Researcher: The target is a predicted transcriptional regulator, with this sequence: MNADNDGSTNSEYASVELAVEVFSMLADATRVRIILALRSNELSVSHLSDIVGKSPASVSQHLAKLRLARIVHTRQDGTKIFYRLANEHASQLVSEAIFQAEHSLSSEPAHHRTSRIEPTDPN

The starting design is a minibinder of 78 residues: SEELESMYETLKKMVENPEKYASEDFLLYMLGNLPVLGFDAKAEKKLEAMLEKGELPTKEQLEAALPVLEAAIERAEQ

The two are predicted to dock like this:
């Protein structure tokens, strides 16, 4: 019934909201550690709890958020539940964020890009 | 719904024979999914506290969860 008024960029703006949801999921240290632990392995909650150093209950609640966000999938084998990454994208984002954070802390003096973009009116 | 049906059948087995089928892994999985399944925040907090103490729900508590899962399965089949 309704025609798209713009017709060209509405899907790009909807994708921004989806991207923000992904970033909100990654903005938690426990969830980042879970994603890193799952990079090569399918793991249970108790394994993840041991790896990330958080209670099994806390890890399970984080995993449910990641599952609803389609970042992880589950596989049930009898009464055992295993989690895996749905694809490589969340782990790639996490790795890039870690790389960026570590680069900012490197011994490179003054992090030159920050200095170059300082406002000209502090004086 | 296949996931929900498997969850229901696992819970049913646990009710019928807890010594054989009791599973902390499965109950932790349930805990993370309680809001989506239709349980309220009180039920979530209660199960969380039990599992943090290493306690398992009673048979009666597990039985009470079965109708909630049945309703979730019915909603998913619509």
């Amino acid at each position: 019934m309704n025609a798209d008024n713009d017709g060209s960029t509405n899907s790009e703006y909807a994708s921004v909201e989806l991207a923000v949801e992904v970033f909100s999921m990654l903005a938690d240290a426990t969830r980042v550690r879970i994603i890193l632990a799952l990079r090569s392995n399918e793991l249970s909650v108790s394994h993840l709890s041991d790896i990330v150093g958080k209670s099994p209950a806390s890890v399970s609640q984080h995993l449910a958020k990641l599952r609803l966000a389609r970042i992880v999938h589950t596989r049930q084998d009898g009464t055992k539940i295993f989690y895996r990454l749905a694809n490589e994208h969340a782990s790639q984002l996490v790795s890039e964020a870690i790389f960026q954070a570590e680069h900012s802390l490197s011994s490179e003096p003054a992090h030159h890009r920050t200095s170059r973009i300082e406002p000209t009116d502090p004086n | 719904s296949e996931e929900l049906e498997s969850m229901y059948e696992t819970l049913k087995k646990m009710v019928e024979n807890p010594e054989k089928y009791a599973s902390e892994d499965f109950l932790l999985y349930m805990l993370g999914n309680l809001p989506v399944l239709g349980f309220d925040a009180k039920a979530e907090k209660k199960l969380e506290a039990m599992l943090e103490k290493g306690e398992l729900p009673t048979k009666e508590q597990l039985e009470a969860a079965l109708p909630v899962l049945e309703a979730a399965i019915e909603r998913a089949e619509q």

Where do they meet?

Modeller: The target offers a helix running through Pro56, Ala57, Ser60, Gln61, Arg67 and Leu68, with Val45 nearby, and a hairpin bearing Thr74, Gln76, Thr79 and Ile81. The binder's second helix lies across both. Its first helix and the following loop reach the hairpin, while its third helix meets Ala57 and Gln61. Every structure and change in binding described here comes from computation, not from measurement.

Researcher: What comes of changing the binder's valine 36 to threonine and glutamate 48 to leucine?

Modeller: Predicted binding is about the same, so the starting sequence remains the working design. Val36, on the second helix, rests against the target's Leu68, which the more polar threonine only grazes. Position 48, on the third helix, hardly reaches the target's Ala57 and Gln61 with either side chain.

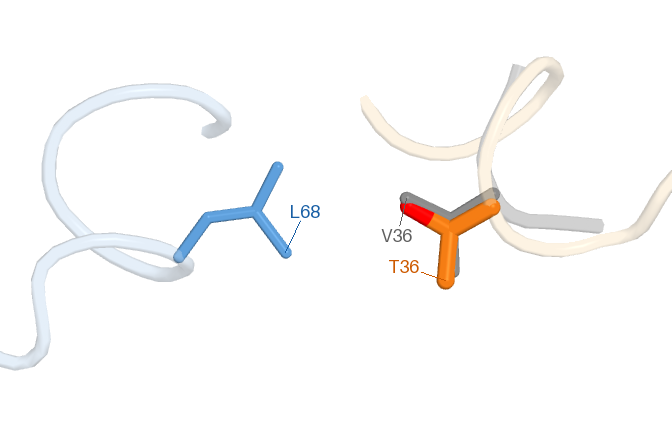
Valine 36 to threonine is shown beside Leu68, with the old side chain gray, the new one orange and the target's residue blue. Here and below, any dashes link polar atoms that lie close in one sampled model; the text follows the consensus of the predictions, so the two can differ.

Researcher: And proline 35 to serine, in the second helix?

Modeller: This variant is expected to bind much as before, and it is not kept. Neither residue makes a lasting contact with the target in this setting.

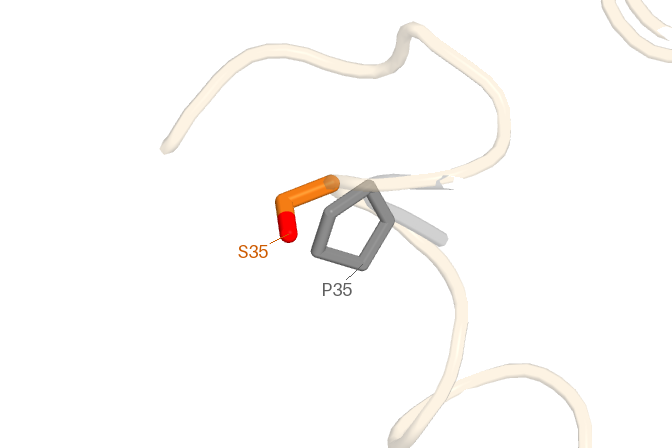
Proline 35 to serine is shown with no target residue close enough to draw.

Researcher: What about tyrosine 21 to glutamate together with leucine 31 to phenylalanine?

Modeller: The variant is predicted to bind more weakly and is dropped. Loop position 21 only brushes the target's Thr79 either way. On the second helix, Phe31 lies against the target's Ala57 and Gln61 just as leucine does. These contacts do not explain the loss, and neither replacement can be blamed alone.

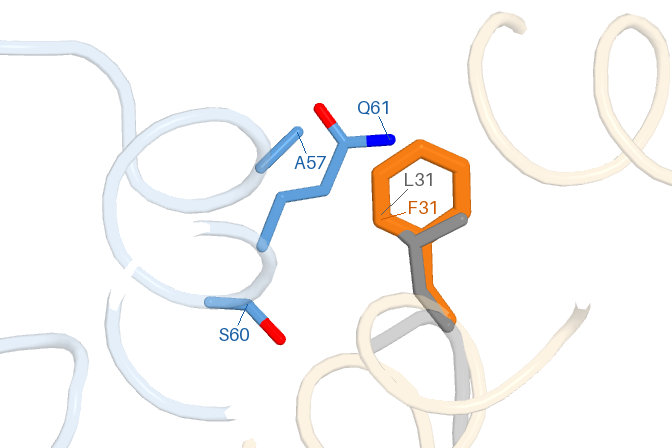
Leucine 31 to phenylalanine appears with the target's Ala57, Ser60 and Gln61.

Researcher: How does serine 23 to proline fare?

Modeller: It is expected to be a far weaker binder, so serine stays. From the loop, Ser23 sits against the target's Thr79 and hydrogen bonds to its backbone. Proline has no hydroxyl or backbone NH to donate a bond, and it restricts the loop's shape. Either could matter, but the variant cannot be placed reliably on the target, so its contacts are unknown.

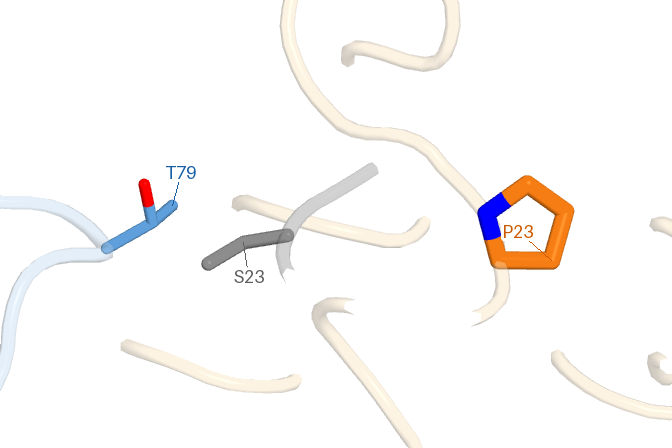
Serine 23 to proline is shown by the target's Thr79, with the variant laid onto the earlier design's pose.

Researcher: What does leucine 31 to serine do?

Modeller: Predicted binding weakens, and leucine is retained. Serine gives up leucine's contact with the target's Ala57 and Gln61 and only skims Ser60. The binder's Glu48 gains a hydrogen bond to Gln61, but that apparently cannot make up for the lost nonpolar surface.

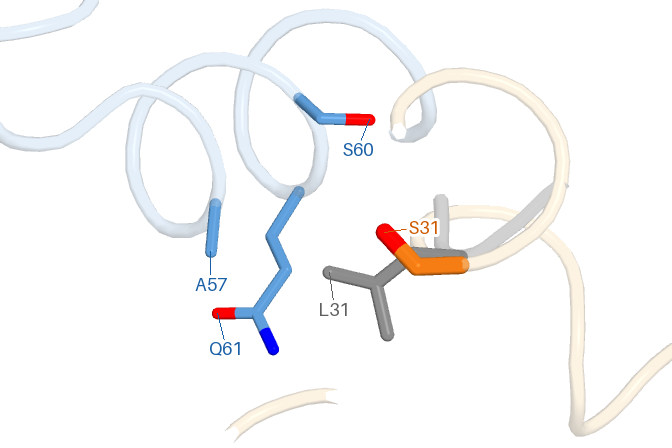
Leucine 31 to serine is drawn with the target's Ala57, Ser60 and Gln61.

Researcher: And phenylalanine 26 to glutamine?

Modeller: This variant is predicted to bind more tightly and becomes the working design. Phe26, early in the second helix, leans on the target's Thr79. Glutamine keeps that contact, reaches Ile81 and hydrogen bonds to Gln76. The binder's Asp25 also gains a bond to the backbone of Ile81, while its Ser6 and Thr10 lose theirs to Gln76. A flexible amide seems to suit this partly polar hairpin better than an aromatic ring.

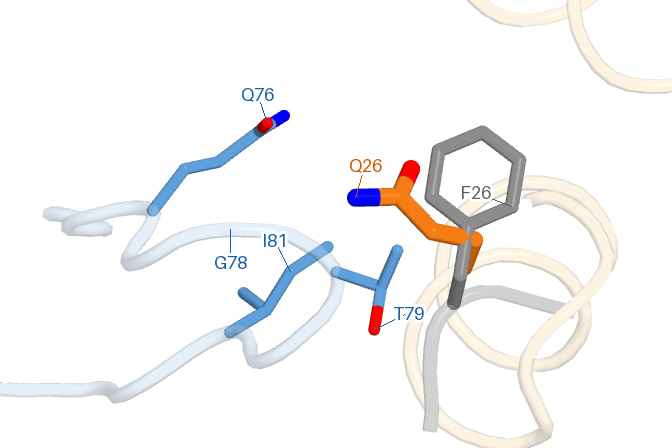
Phenylalanine 26 to glutamine appears among the target's Gln76, Gly78, Thr79 and Ile81.

Researcher: What follows from glutamate 48 to alanine?

Modeller: The result is expected to be a weaker binder and is set aside. In the working design, Glu48 now rests on the target's Ala57. Alanine scarcely reaches it, which may account for the loss.

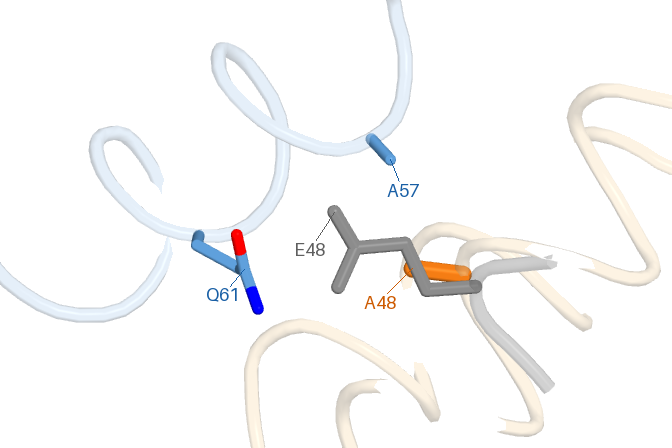
Glutamate 48 to alanine is shown near the target's Ala57 and Gln61.

Researcher: What about proline 35 to serine on this working design?

Modeller: Here it is predicted to bind more tightly, and it is carried forward. Serine settles against the target's Gln61, where proline has no stable contact. The binder's Asp25 gains a salt bridge to Lys80 and its Val36 meets Ala64, although its Glu3 loses a salt bridge to Arg67 and its Gln26 leaves Thr79. Removing proline may let the helix adjust, in a way that seems to pay off only with Gln26 present.

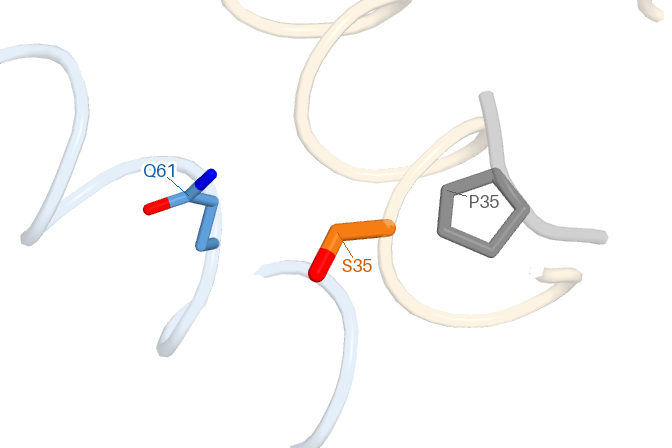
Proline 35 to serine is drawn beside the target's Gln61.

Researcher: How about leucine 31 to tyrosine?

Modeller: Weaker binding is predicted, so Leu31 stays. Tyrosine keeps the contact with the target's Ala57 and also lies against Gln61 and hydrogen bonds to it. The binder's Ser35 gains a bond to Gln61 and its Gly32 backbone one to Ser60, while its Glu44 loses the bond to Gln61. The added contacts do not explain the result, though leucine's size and shape may simply fit best.

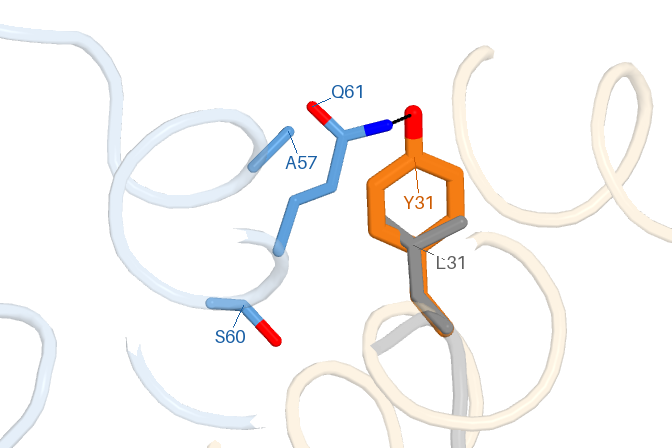
Leucine 31 to tyrosine appears with the target's Ala57, Ser60 and Gln61.

Researcher: And glutamate 44 to leucine, on the third helix?

Modeller: Expected binding is essentially unchanged, and the working design stands. Leucine loses glutamate's hydrogen bond to the target's Gln61 and finds no regular partner. At the target's Ser60, the binder's Gly32 gains a backbone bond as its Leu28 loses packing. The Glu44 bond looks dispensable, or else is compensated.

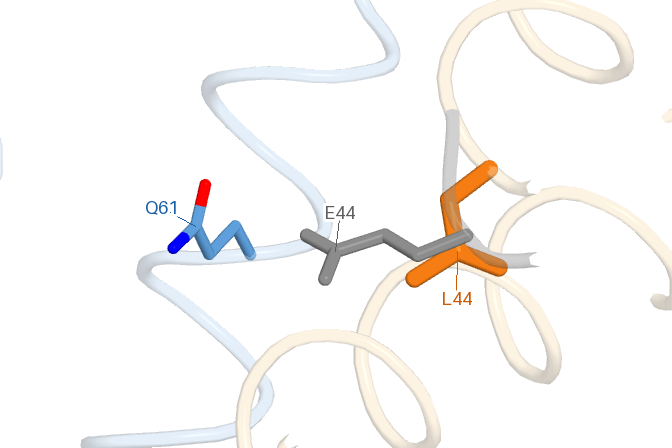
Glutamate 44 to leucine is shown with the target's Gln61.

Researcher: What happens with glutamate 19 to glutamine plus valine 36 to glutamine?

Modeller: That variant is expected to be a weaker binder and is not kept. Loop position 19 loses a faint contact with the target's Thr79. Gln36 still meets the target's Lys65 and Leu68 but not Ala64, and the binder's Leu31 comes off Ala57. The lost packing may outweigh a new salt bridge from the binder's Glu3 to Arg67 and a hydrogen bond from its Glu48 to Gln61, but the replacements cannot be judged separately.

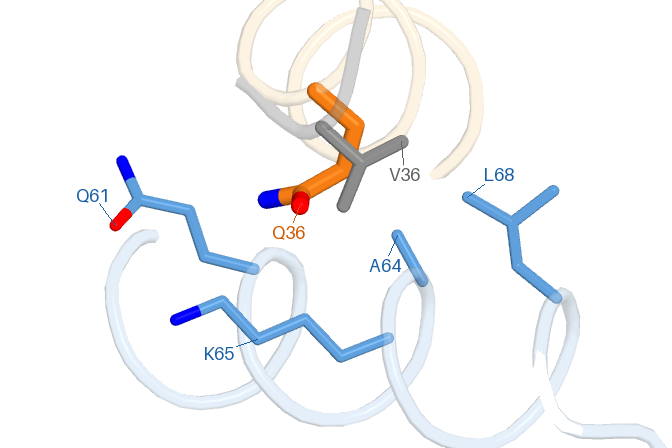
Valine 36 to glutamine is drawn among the target's Gln61, Ala64, Lys65 and Leu68.

Researcher: And glutamate 48 to alanine with glutamate 52 to aspartate?

Modeller: With both, the design is predicted to bind more tightly, and both join the working design. On the third helix, Glu52 only grazes the target's Ala57, whereas the shorter aspartate nestles against it and hydrogen bonds to its backbone and to Ser55. A carboxylate suits the start of a helix, where backbone NH groups are exposed. Ala48 largely lets go of Ala57, and the binder's Gly32 gains a backbone bond to Ser60. Since Ala48 alone is unfavorable in an earlier design, Asp52 is the likelier cause, though no variant isolates it.

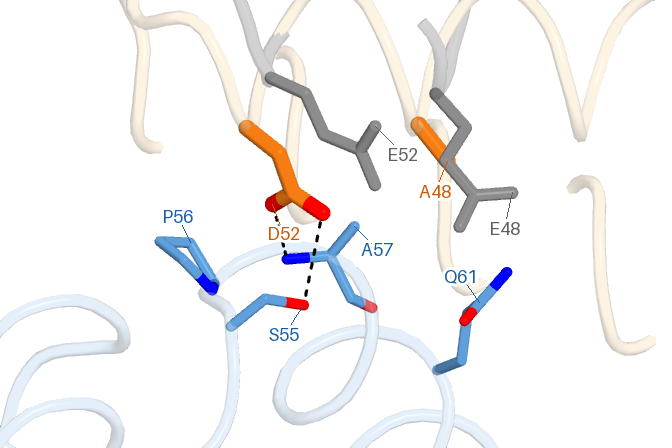
Glutamate 52 to aspartate and glutamate 48 to alanine appear with the target's Ser55, Pro56, Ala57 and Gln61.

Researcher: What does asparagine 33 to glutamine change?

Modeller: It makes little difference to predicted binding, so asparagine remains. Asn33, in the second helix, hydrogen bonds to the target's Arg67, while the longer glutamine only skims Arg67 and Ala64. A salt bridge from the binder's Glu3 to Arg67 appears and may offset the loss.

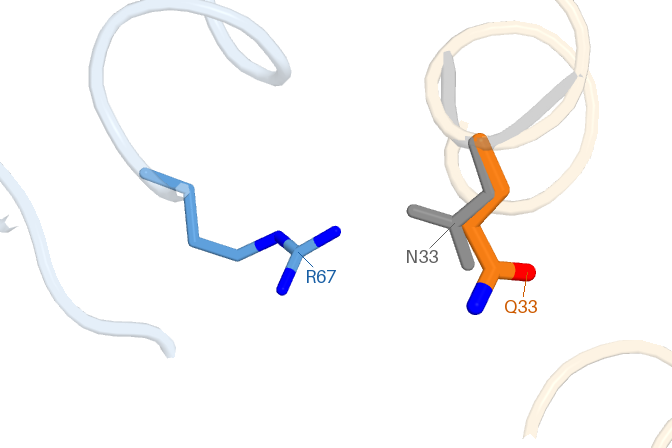
Asparagine 33 to glutamine is shown beside the target's Arg67.

Researcher: And its neighbor, glycine 32 to threonine?

Modeller: This is predicted to bind far more weakly and is discarded. Glycine's backbone hydrogen bonds to the target's Ser60. Threonine instead presses against Ser60 and Ala64 and bonds to Arg67. The binder's Gln26 gains contacts with Thr79 and its Leu31 with Ser60, but its Ser23 loses hold of Thr79 and its Asp25 loses the bond to Ile81's backbone. Added bulk here probably shifts the helix and disturbs the grip on the hairpin.

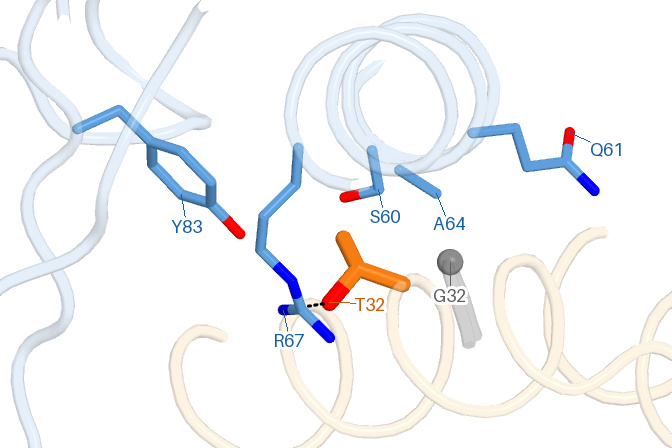
Glycine 32 to threonine is drawn with the target's Ser60, Gln61, Ala64, Arg67 and Tyr83.

Researcher: What about valine 36 to isoleucine along with lysine 53 to serine?

Modeller: The variant is expected to bind about equally well, and neither replacement is adopted. Isoleucine adds the target's Leu68 to valine's contacts with Ala64 and Lys65, without evident benefit. Position 53, on the third helix, has no persistent contact in either form.

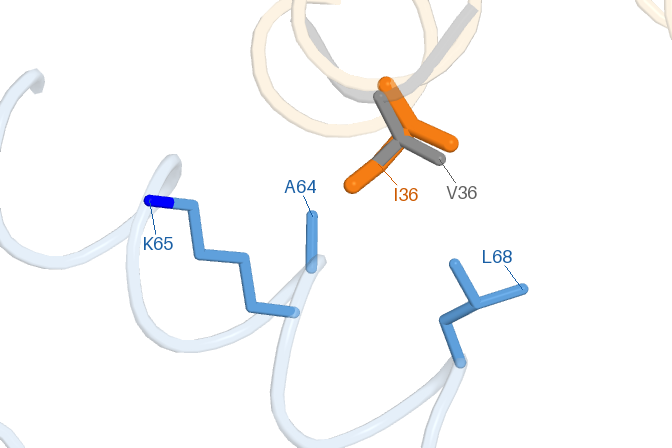
Valine 36 to isoleucine appears by the target's Ala64, Lys65 and Leu68.

Researcher: How does leucine 28 to valine turn out?

Modeller: It is expected to be a much weaker binder, so leucine is kept. Leu28, on the second helix, fits against the target's Val45, Pro56 and Ser60. Valine retains Val45, Ser60 and the backbone bond to Ser60, but misses Pro56. Its shorter reach, perhaps with its poorer tendency to form helices, may explain the drop.

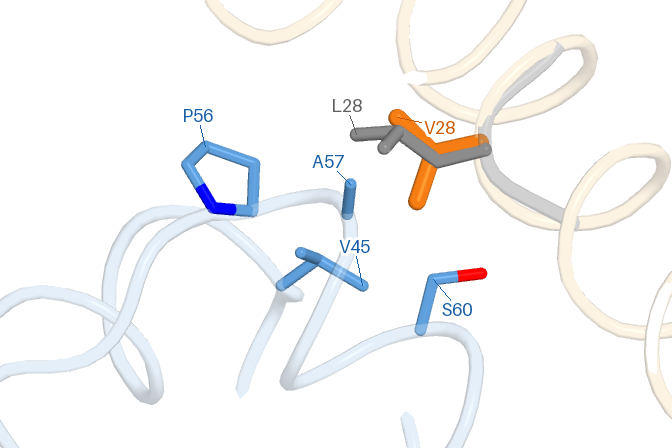
Leucine 28 to valine is shown with the target's Val45, Pro56, Ala57 and Ser60.

Researcher: Which design comes out best overall?

Modeller: The one combining phenylalanine 26 to glutamine, proline 35 to serine, glutamate 48 to alanine and glutamate 52 to aspartate. It is predicted to bind far more tightly than the start, and its sequence is: SEELESMYETLKKMVENPEKYASEDQLLYMLGNLSVLGFDAKAEKKLAAMLDKGELPTKEQLEAALPVLEAAIERAEQ

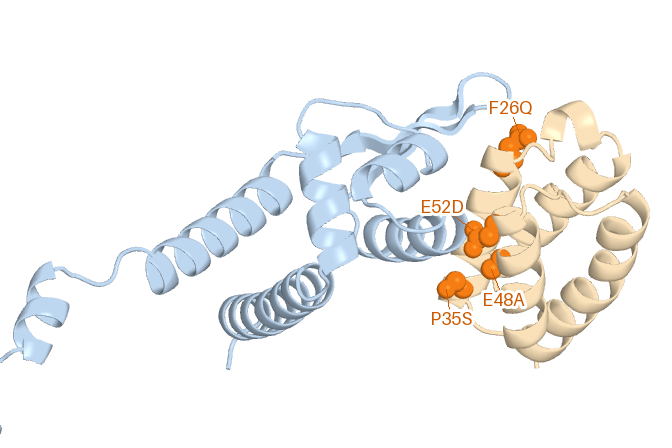
The whole final complex is shown with the target pale blue, the binder pale orange and the side chains that differ from the start as orange spheres.

Researcher: So what does this target want from a binder?

Modeller: The predictions favor a closely fitting central helix, with the binder's Leu28 reaching the target's Val45 and Pro56, its Leu31 covering Ala57 and Gln61, and its Gly32 leaving room at Ser60. Valine or isoleucine at 36 suits the surface around the target's Ala64 and Lys65.

Around that core they favor polar side chains that meet the target's backbone: the binder's Ser23 at Thr79, Asp25 at Ile81 and Asp52, introduced alongside Ala48, at Ala57. Glutamine is preferred to phenylalanine at 26, although its own contacts fade in the final design, and with it present serine is preferred to proline at 35. The hydrogen bonds from the binder's Asn33 and Glu44 appear replaceable.

The predictions argue most against proline at 23, a shorter side chain at 28 and added bulk at 32, and also against serine or tyrosine at 31. Extra hydrogen bonds do not guarantee tighter predicted binding, and a replacement that does nothing in one design can help once another position changes.